The target is the N-terminal domain of a glutathione S-transferase from Gammaproteobacteria.

Target sequence: MADLNALSLYHKEHCPFCHKVRAVMTELKLDIPLVDMNANAEEWQRLQSEGGKGMVPCLRIDQGGETQWMYESDDIIEYLRDNFA

Starting nanobody, numbered sequentially along the chain: QVQLVESGGGLVQAGGSLRLSCAASGSTSRIELMGWYRQAPGKQRDFLAVIARGGSTYYADSVKGRFTISRDNAKNTAYLQMNSLKVEDTAVYYCAAGYGRYYDLDYWGQGTQVTVSS

Here is the predicted structure of the unmutated complex.
Amino acid sequence: MADLNALSLYHKEHCPFCHKVRAVMTELKLDIPLVDMNANAEEWQRLQSEGGKGMVPCLRIDQGGETQWMYESDDIIEYLRDNFA
Amino acid sequence: QVQLVESGGGLVQAGGSLRLSCAASGSTSRIELMGWYRQAPGKQRDFLAVIARGGSTYYADSVKGRFTISRDNAKNTAYLQMNSLKVEDTAVYYCAAGYGRYYDLDYWGQGTQVTVSS
Repeated sequence: MADLNALSLYHKEHCPFCHKVRAVMTELKLDIPLVDMNANAEEWQRLQSEGGKGMVPCLRIDQGGETQWMYESDDIIEYLRDNFA
Repeated sequence: QVQLVESGGGLVQAGGSLRLSCAASGSTSRIELMGWYRQAPGKQRDFLAVIARGGSTYYADSVKGRFTISRDNAKNTAYLQMNSLKVEDTAVYYCAAGYGRYYDLDYWGQGTQVTVSS
């Protein structure tokens, strides 16, 4: 079961595909925390090491004591629409 | 290693049209994305449109239907056709370019002023 409180979006402000995901969040009225890679060096390192890629956008999903890292803006959008539309 | 030069800005009446160009020079073979942003005085820089080398586009909702991005890969040039201009479109327009669809746009032009008068 998808839980909005389990989500955060790793992003950069001017990344076009990050903008694409944030636009869907606005459309669906989802208040998902944004983790800005330019402002958070520790979280940038975490994305690279734990997520496996230093790429944004990436949706972090924390559930059941485990973290899933979902890359690709279109996959993230599909997930958000399937679970919170 | 990439330089971007915008052109085509100026003064235009509301309801009018304007076409911006952005020429890239330098190490252009690695450029995947070209895009347009704008910044009005006292506001944050806003995303408008992006186009991939293969022609795929994405637009901000605020300009969809009025603005069209295109590119000529042989000339390493992107264009922004702006129709039905409104006073609120007044801003400095910036071209940007980057190497991958998953990365931020790394290269920015100097900007060109667009002023829409009523």

All structures and outcomes here were computed, not measured, with each effect judged by comparing the scores of predicted interfaces.

The first round put aspartate in place of the binder's Tyr58, in CDR2, and predicted affinity fell sharply. The tyrosine had hydrogen-bonded to the target's His19 and packed against His19 and Lys20, both in a helix. The variant had no reliable binding pose. Aspartate could in principle pair with lysine, but it probably lacked the reach and broad surface of the ring.

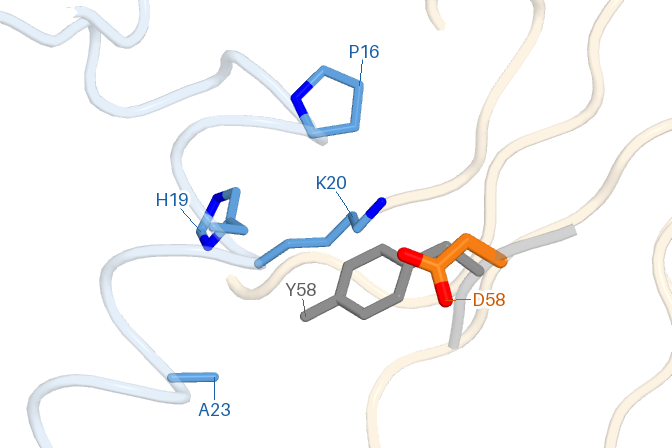
Aspartate in place of Tyr58 beside the target's Pro16, His19 and Lys20, with the old side chain gray, the new one orange and target residues blue. Dashes in these pictures mark polar contacts in a single prediction; some don't hold up in repeat predictions, and the text doesn't count them.

Threonine in place of Asp104, in the binder's CDR3, was far inferior by the score. Asp104 had rested against the target's Lys12, and without it the complex could not be modelled with confidence. Losing a negative charge beside that lysine may have contributed, as may threonine's branched shape.

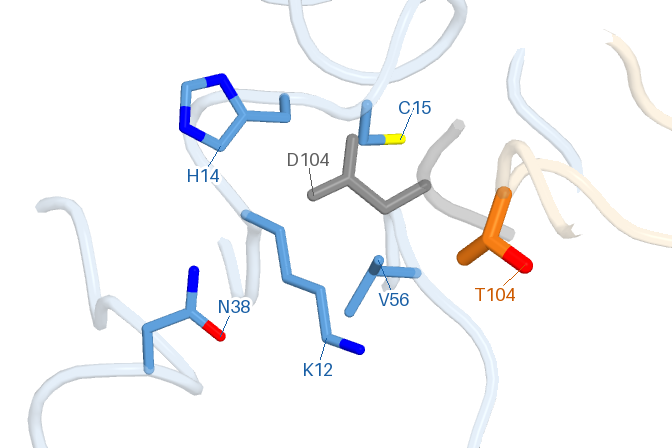
Threonine in place of Asp104, near the target's Lys12, His14 and Asn38.

Round three combined arginine in place of Leu33, in CDR1, with lysine in place of Tyr102, in CDR3. The pair was predicted to weaken binding. Leu33 had packed on the target's Phe17, while Tyr102 had lain against Met55 and Glu72 and hydrogen-bonded to the latter. Lysine might seem a natural partner for that glutamate, but no dependable pose emerged. Both mutations put charge where hydrophobic packing had been, and either could have been responsible.

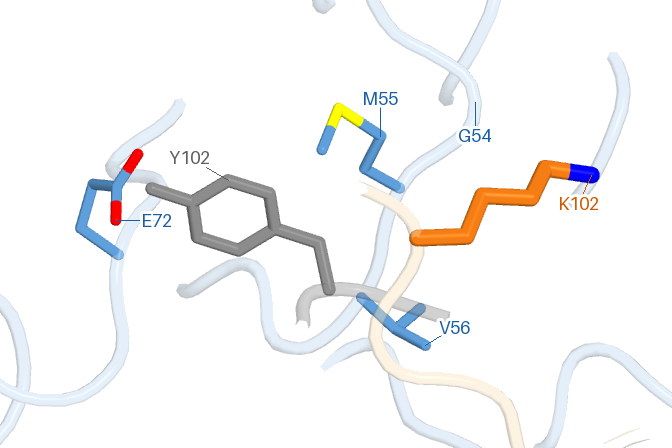
Lysine in place of Tyr102, overlaid on the earlier pose near the target's Met55 and Glu72.

With histidine in place of Arg101 and serine in place of Asp106, both in CDR3, predicted affinity dropped steeply. Arg101 had only grazed the target's Phe17 and Glu72, and Asp106 had made no lasting contact. Such sparse contacts did not explain why the pose became uncertain.

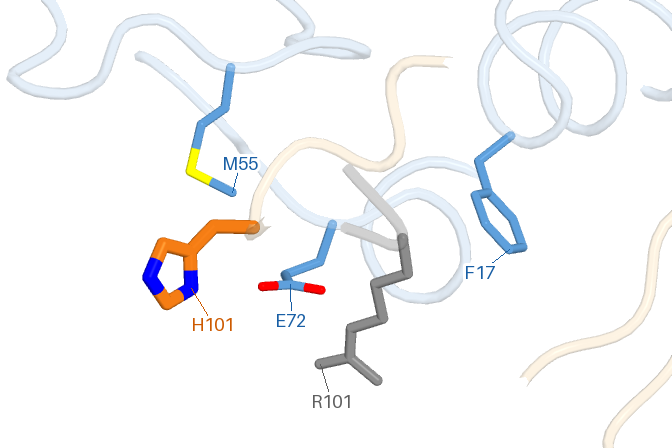
Histidine in place of Arg101, overlaid on the earlier pose near the target's Phe17, Met55 and Glu72.

Serine in place of the binder's Leu33, tried alone, was predicted to weaken binding greatly. No convincing pose remained. A small polar side chain cannot cover the target's Phe17 as leucine had, which suggested a need for hydrophobic bulk here, either to meet the ring or to support the neighbouring binder loops.

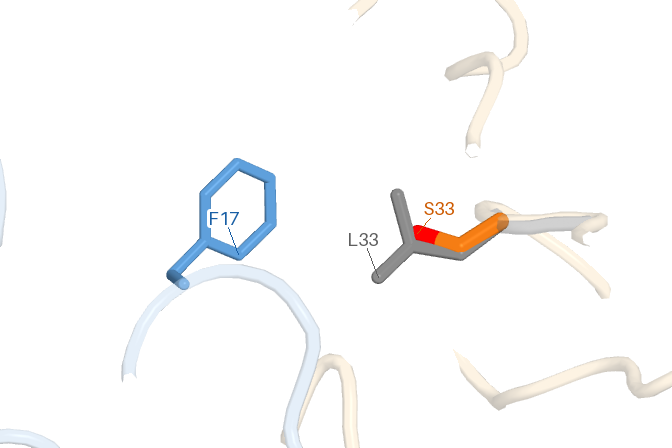
Serine in place of Leu33, overlaid on the earlier pose beside the target's Phe17.

Round six paired isoleucine in place of Val50, in CDR2, with lysine in place of Tyr102, and the result was much inferior by the score. Val50 had packed on the target's Pro16. Isoleucine adds just one carbon, which could crowd a snug contact, but the variant also gave up the tyrosine ring against Met55. With no trustworthy pose, the two effects could not be separated.

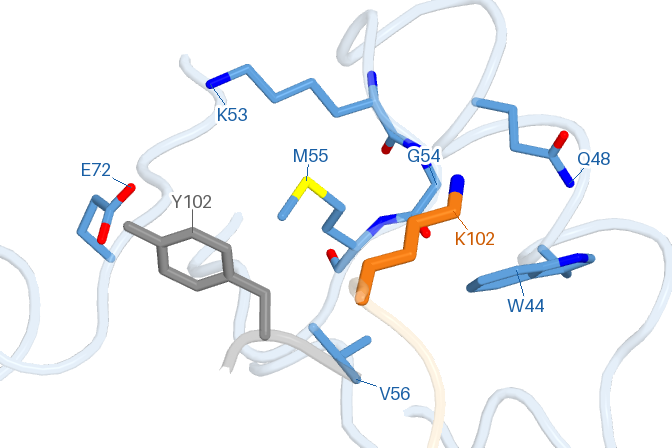
Lysine in place of Tyr102, overlaid on the earlier pose near the target's Gly54, Met55, Val56 and Glu72.

Predicted affinity fell with serine in place of Tyr58 and phenylalanine in place of Tyr102. The binder could no longer be placed reliably. Serine keeps a hydroxyl but presumably could not reach the target's His19, whereas phenylalanine keeps a ring but has no hydroxyl to offer Glu72. Either loss might have mattered.

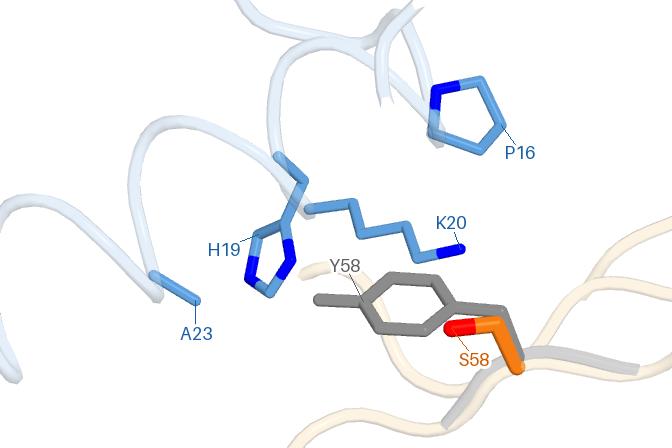
Serine in place of Tyr58, overlaid on the earlier pose near the target's His19 and Lys20.

Next came valine in place of both Leu33 and Arg101, which was predicted to weaken binding substantially and left the pose unresolved. Both original residues had been near the target's Phe17, the leucine in firm contact and the arginine only brushing it. Valine is hydrophobic but short, so the pair may have left that ring poorly covered.

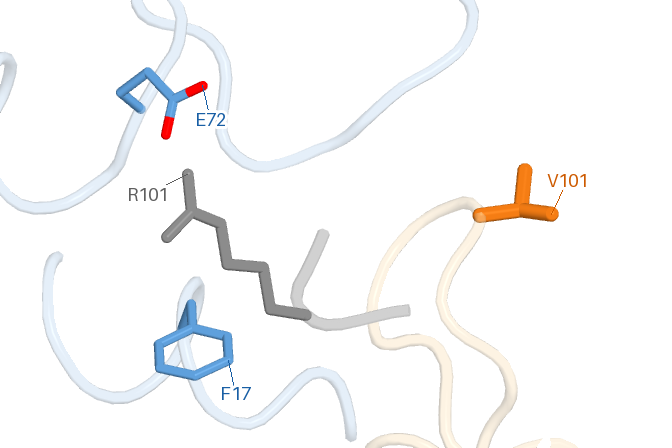
Valine in place of Arg101, overlaid on the earlier pose near the target's Phe17 and Glu72.

Alanine in place of Leu33, together with histidine in place of Arg101, proved far inferior by the score. Again there was no credible pose. Losing most of the leucine that met the target's Phe17 fitted the earlier serine result, although the histidine could also have contributed. The starting nanobody was still the best design so far.

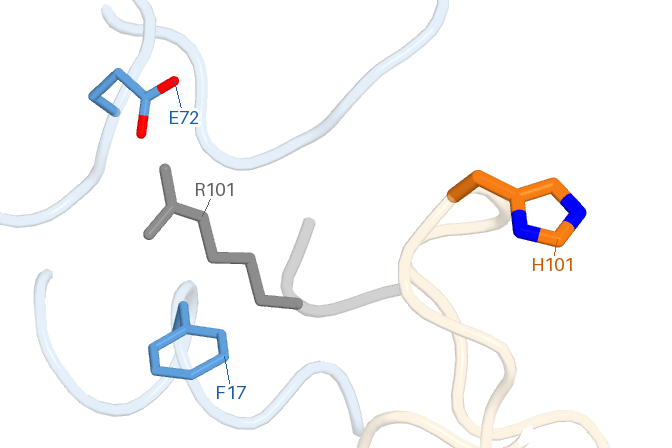
Histidine in place of Arg101, overlaid on the earlier pose near the target's Phe17 and Glu72.

Round ten introduced leucine in place of Ala52, in CDR2, and asparagine in place of Arg101. Predicted affinity rose, and both were carried forward. Ala52 had made no consistent contact, but leucine reached the target's Phe17, while Asn101 only skimmed Met55. Elsewhere, the binder's Tyr103 gained packing on Phe17, and Tyr102 lost its contacts with Glu72, including the hydrogen bond. Better hydrophobic cover for Phe17 was a plausible explanation, though neither mutation was tested alone.

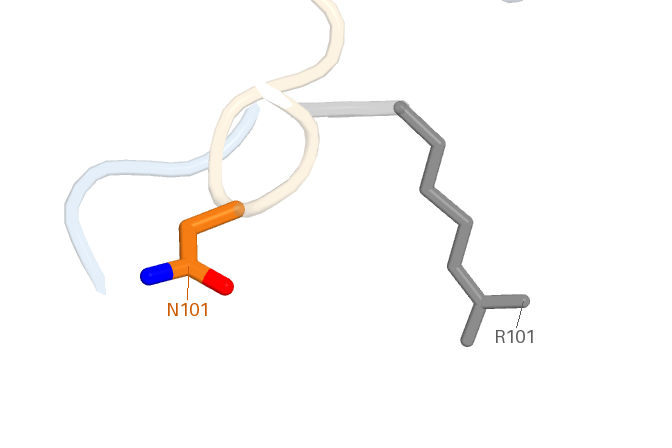
Asparagine in place of Arg101, with the old binder overlaid on the new pose and no target residue close enough to be drawn.

Tryptophan in place of Tyr103 and glutamine in place of Asp104 gave a variant inferior by the score to this new best design. Tyr103 had touched the target's Phe17 and Met55, but the larger tryptophan kept only Phe17. Asp104 had formed a salt bridge with the target's Lys12 in this design, and glutamine, while still packing there, replaced it with a hydrogen bond. The lost packing and the lost charge pairing were both possible costs.

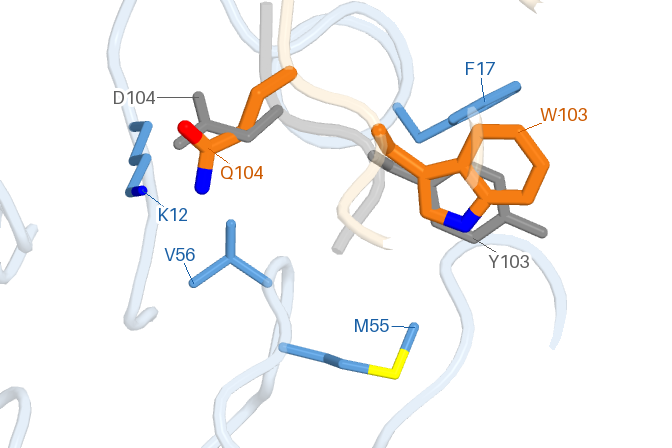
Tryptophan in place of Tyr103 and glutamine in place of Asp104, with the target's Lys12, Phe17 and Met55.

In round twelve, isoleucine in place of Leu33 and methionine in place of Val50 were predicted to weaken binding severely. By now Leu33 made only glancing contact with the target's Pro16, while Val50 still packed against it. The variant yielded no firm pose. The longer methionine may have pushed against the proline, or isoleucine's different branching may have disturbed the binder's own packing.

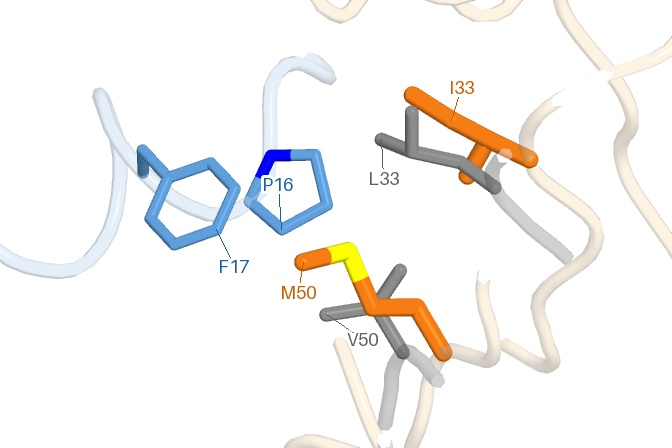
Methionine in place of Val50 and isoleucine in place of Leu33, near the target's Pro16 and Phe17.

Glutamate in place of Ser29, in CDR1, and proline in place of Leu105, in CDR3, were predicted to strengthen binding, and this variant became the best design so far. Neither residue at position 29 made steady contact with the target. Leu105 had packed on the target's Pro16, whereas the new proline lay against His14.

Neighbouring contacts shifted too. The binder's Asn101 gained packing on Phe17, and Tyr103 left that ring and hydrogen-bonded to the backbone of the target's Gly54. Asp104 lost its salt bridge with Lys12 but gained a hydrogen bond to the backbone of His14. Proline restricts backbone motion and may have held CDR3 in a shape suited to these bonds, although a contribution from Glu29 could not be excluded.

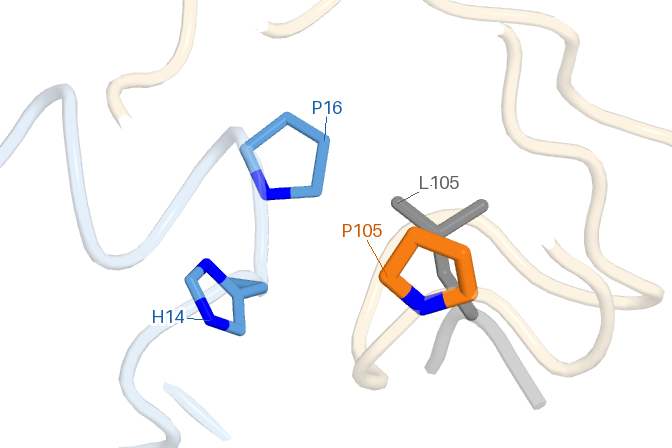
Proline in place of Leu105, beside the target's His14 and Pro16.

With arginine in place of Asn101 and glutamate in place of Asp104, predicted affinity fell a long way. Asn101 had packed on the target's Phe17. Asp104 had sat against Lys12 and His14, hydrogen-bonding to Asn38 and to the backbone of His14 and Cys15. Glutamate preserves the charge but carries it one carbon farther out, which could disrupt so closely fitted a network. No reliable pose was available to check this.

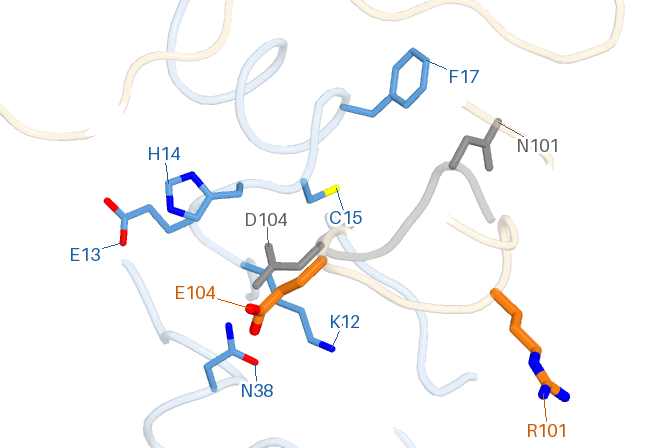
Glutamate in place of Asp104 and arginine in place of Asn101, overlaid on the earlier pose near the target's Lys12, His14, Cys15, Phe17 and Asn38.

Round fifteen tried arginine in place of Asn101 alone. It was superior by the score and was kept, restoring the starting residue. Both side chains packed on the target's Phe17, so the contacts did not explain the gain, though arginine's long chain and flat, charged tip can suit an aromatic ring. This result pointed to Glu104 as the cause of the previous round's loss. It also suggested that round ten had owed more to Leu52 than to the asparagine.

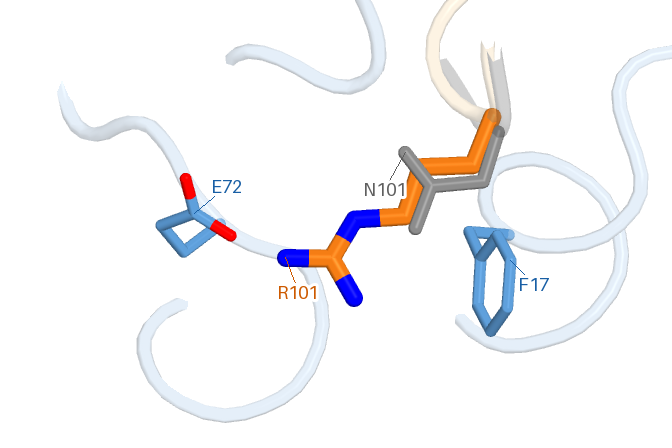
Arginine in place of Asn101, with the target's Phe17 and Glu72.

Leucine in place of Val50, as a single mutation, was predicted to weaken binding drastically. Valine had remained against the target's Pro16, and leucine left the pose in doubt. Like isoleucine and methionine before it, leucine is hydrophobic but larger, so the likeliest reading was that this spot had little spare room.

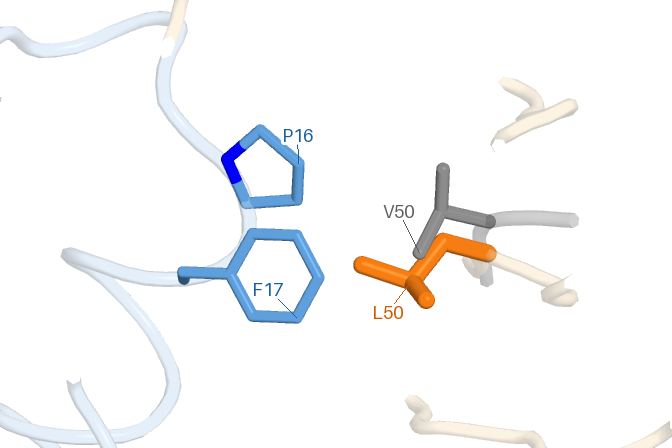
Leucine in place of Val50, near the target's Pro16 and Phe17.

A variant with isoleucine in place of Tyr102 and phenylalanine in place of Tyr103 was far inferior by the score. Tyr102 had packed on the target's Met55 and formed a backbone-to-backbone hydrogen bond with Val56. Tyr103 had rested on Trp44 and bonded to the backbone of Gly54. The variant could not be positioned with confidence. Isoleucine removed a ring and phenylalanine a hydroxyl, and either might have loosened the hold on this target loop.

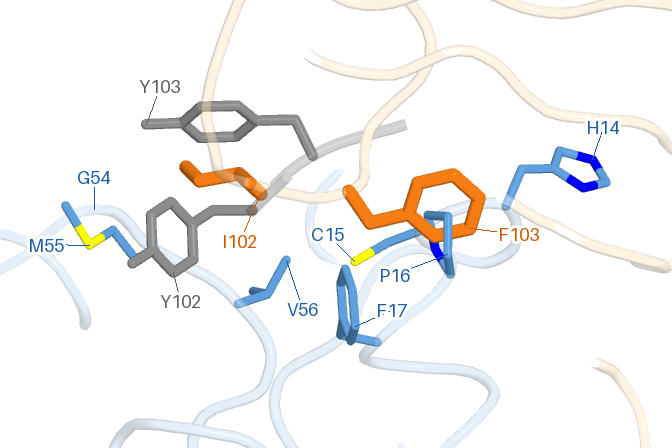
Isoleucine in place of Tyr102 and phenylalanine in place of Tyr103, overlaid on the earlier pose near the target's Gly54, Met55 and Val56.

Proline in place of Asp104 and tyrosine in place of Pro105 lowered predicted affinity. The binder adopted a different pose, with its Pro104 against the target's Pro16 and Phe17 and its Tyr105 against Pro16. Both positions lost contact with His14, and proline could not reproduce the aspartate's hydrogen bonds. The new packing apparently did not make up for these losses.

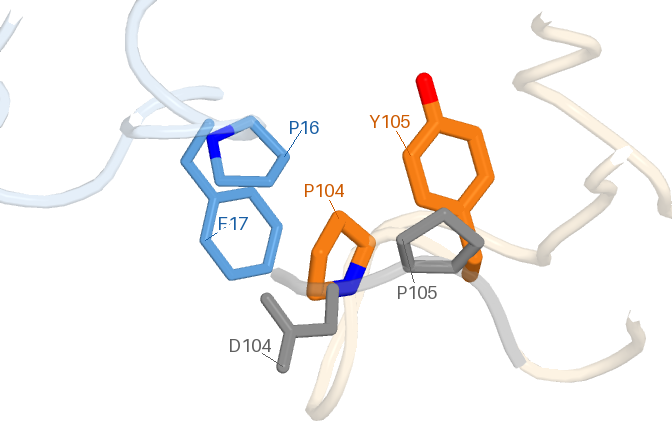
Proline in place of Asp104 and tyrosine in place of Pro105, with the old binder overlaid on the new pose near the target's Pro16 and Phe17.

The best design overall came from round fifteen, with a confidently modelled interface and predicted affinity far above that of the start. It carried glutamate in place of Ser29, leucine in place of Ala52 and proline in place of Leu105.

Final sequence: QVQLVESGGGLVQAGGSLRLSCAASGSTERIELMGWYRQAPGKQRDFLAVILRGGSTYYADSVKGRFTISRDNAKNTAYLQMNSLKVEDTAVYYCAAGYGRYYDPDYWGQGTQVTVSS

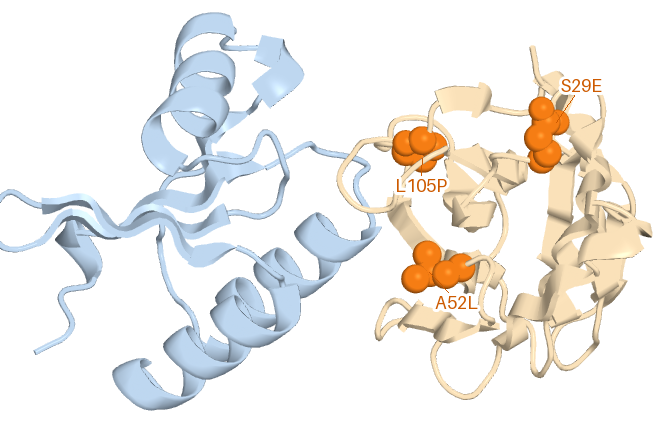
The whole final complex, with the target pale blue, the binder pale orange and side chains that differ from the start as orange spheres.

For this target, the predictions favored a close hydrophobic fit around its Pro16 and Phe17. On the binder, that meant a compact valine at 50, leucine at 52, arginine at 101 and a retained Leu33. Tyr58 supplied a ring and a hydrogen bond along the helix bearing the target's His19 and Lys20. The binder's framework also took part, though it was never varied: Phe47 met Pro16 and His19, while Tyr37 and Trp108 met His14.

In CDR3, the predictions favored tyrosines at 102 and 103, facing the target's Gly54 to Val56 loop and Trp44. They also favored a short acidic side chain at 104, bonded to Asn38 and the backbone of His14 and Cys15, followed by proline at 105. They argued against enlarging Val50, shrinking Leu33 or Tyr58, and replacing Asp104, even with glutamate. Variants that altered Tyr102 or Tyr103 were also disfavored, although those mutations were only ever tested in pairs.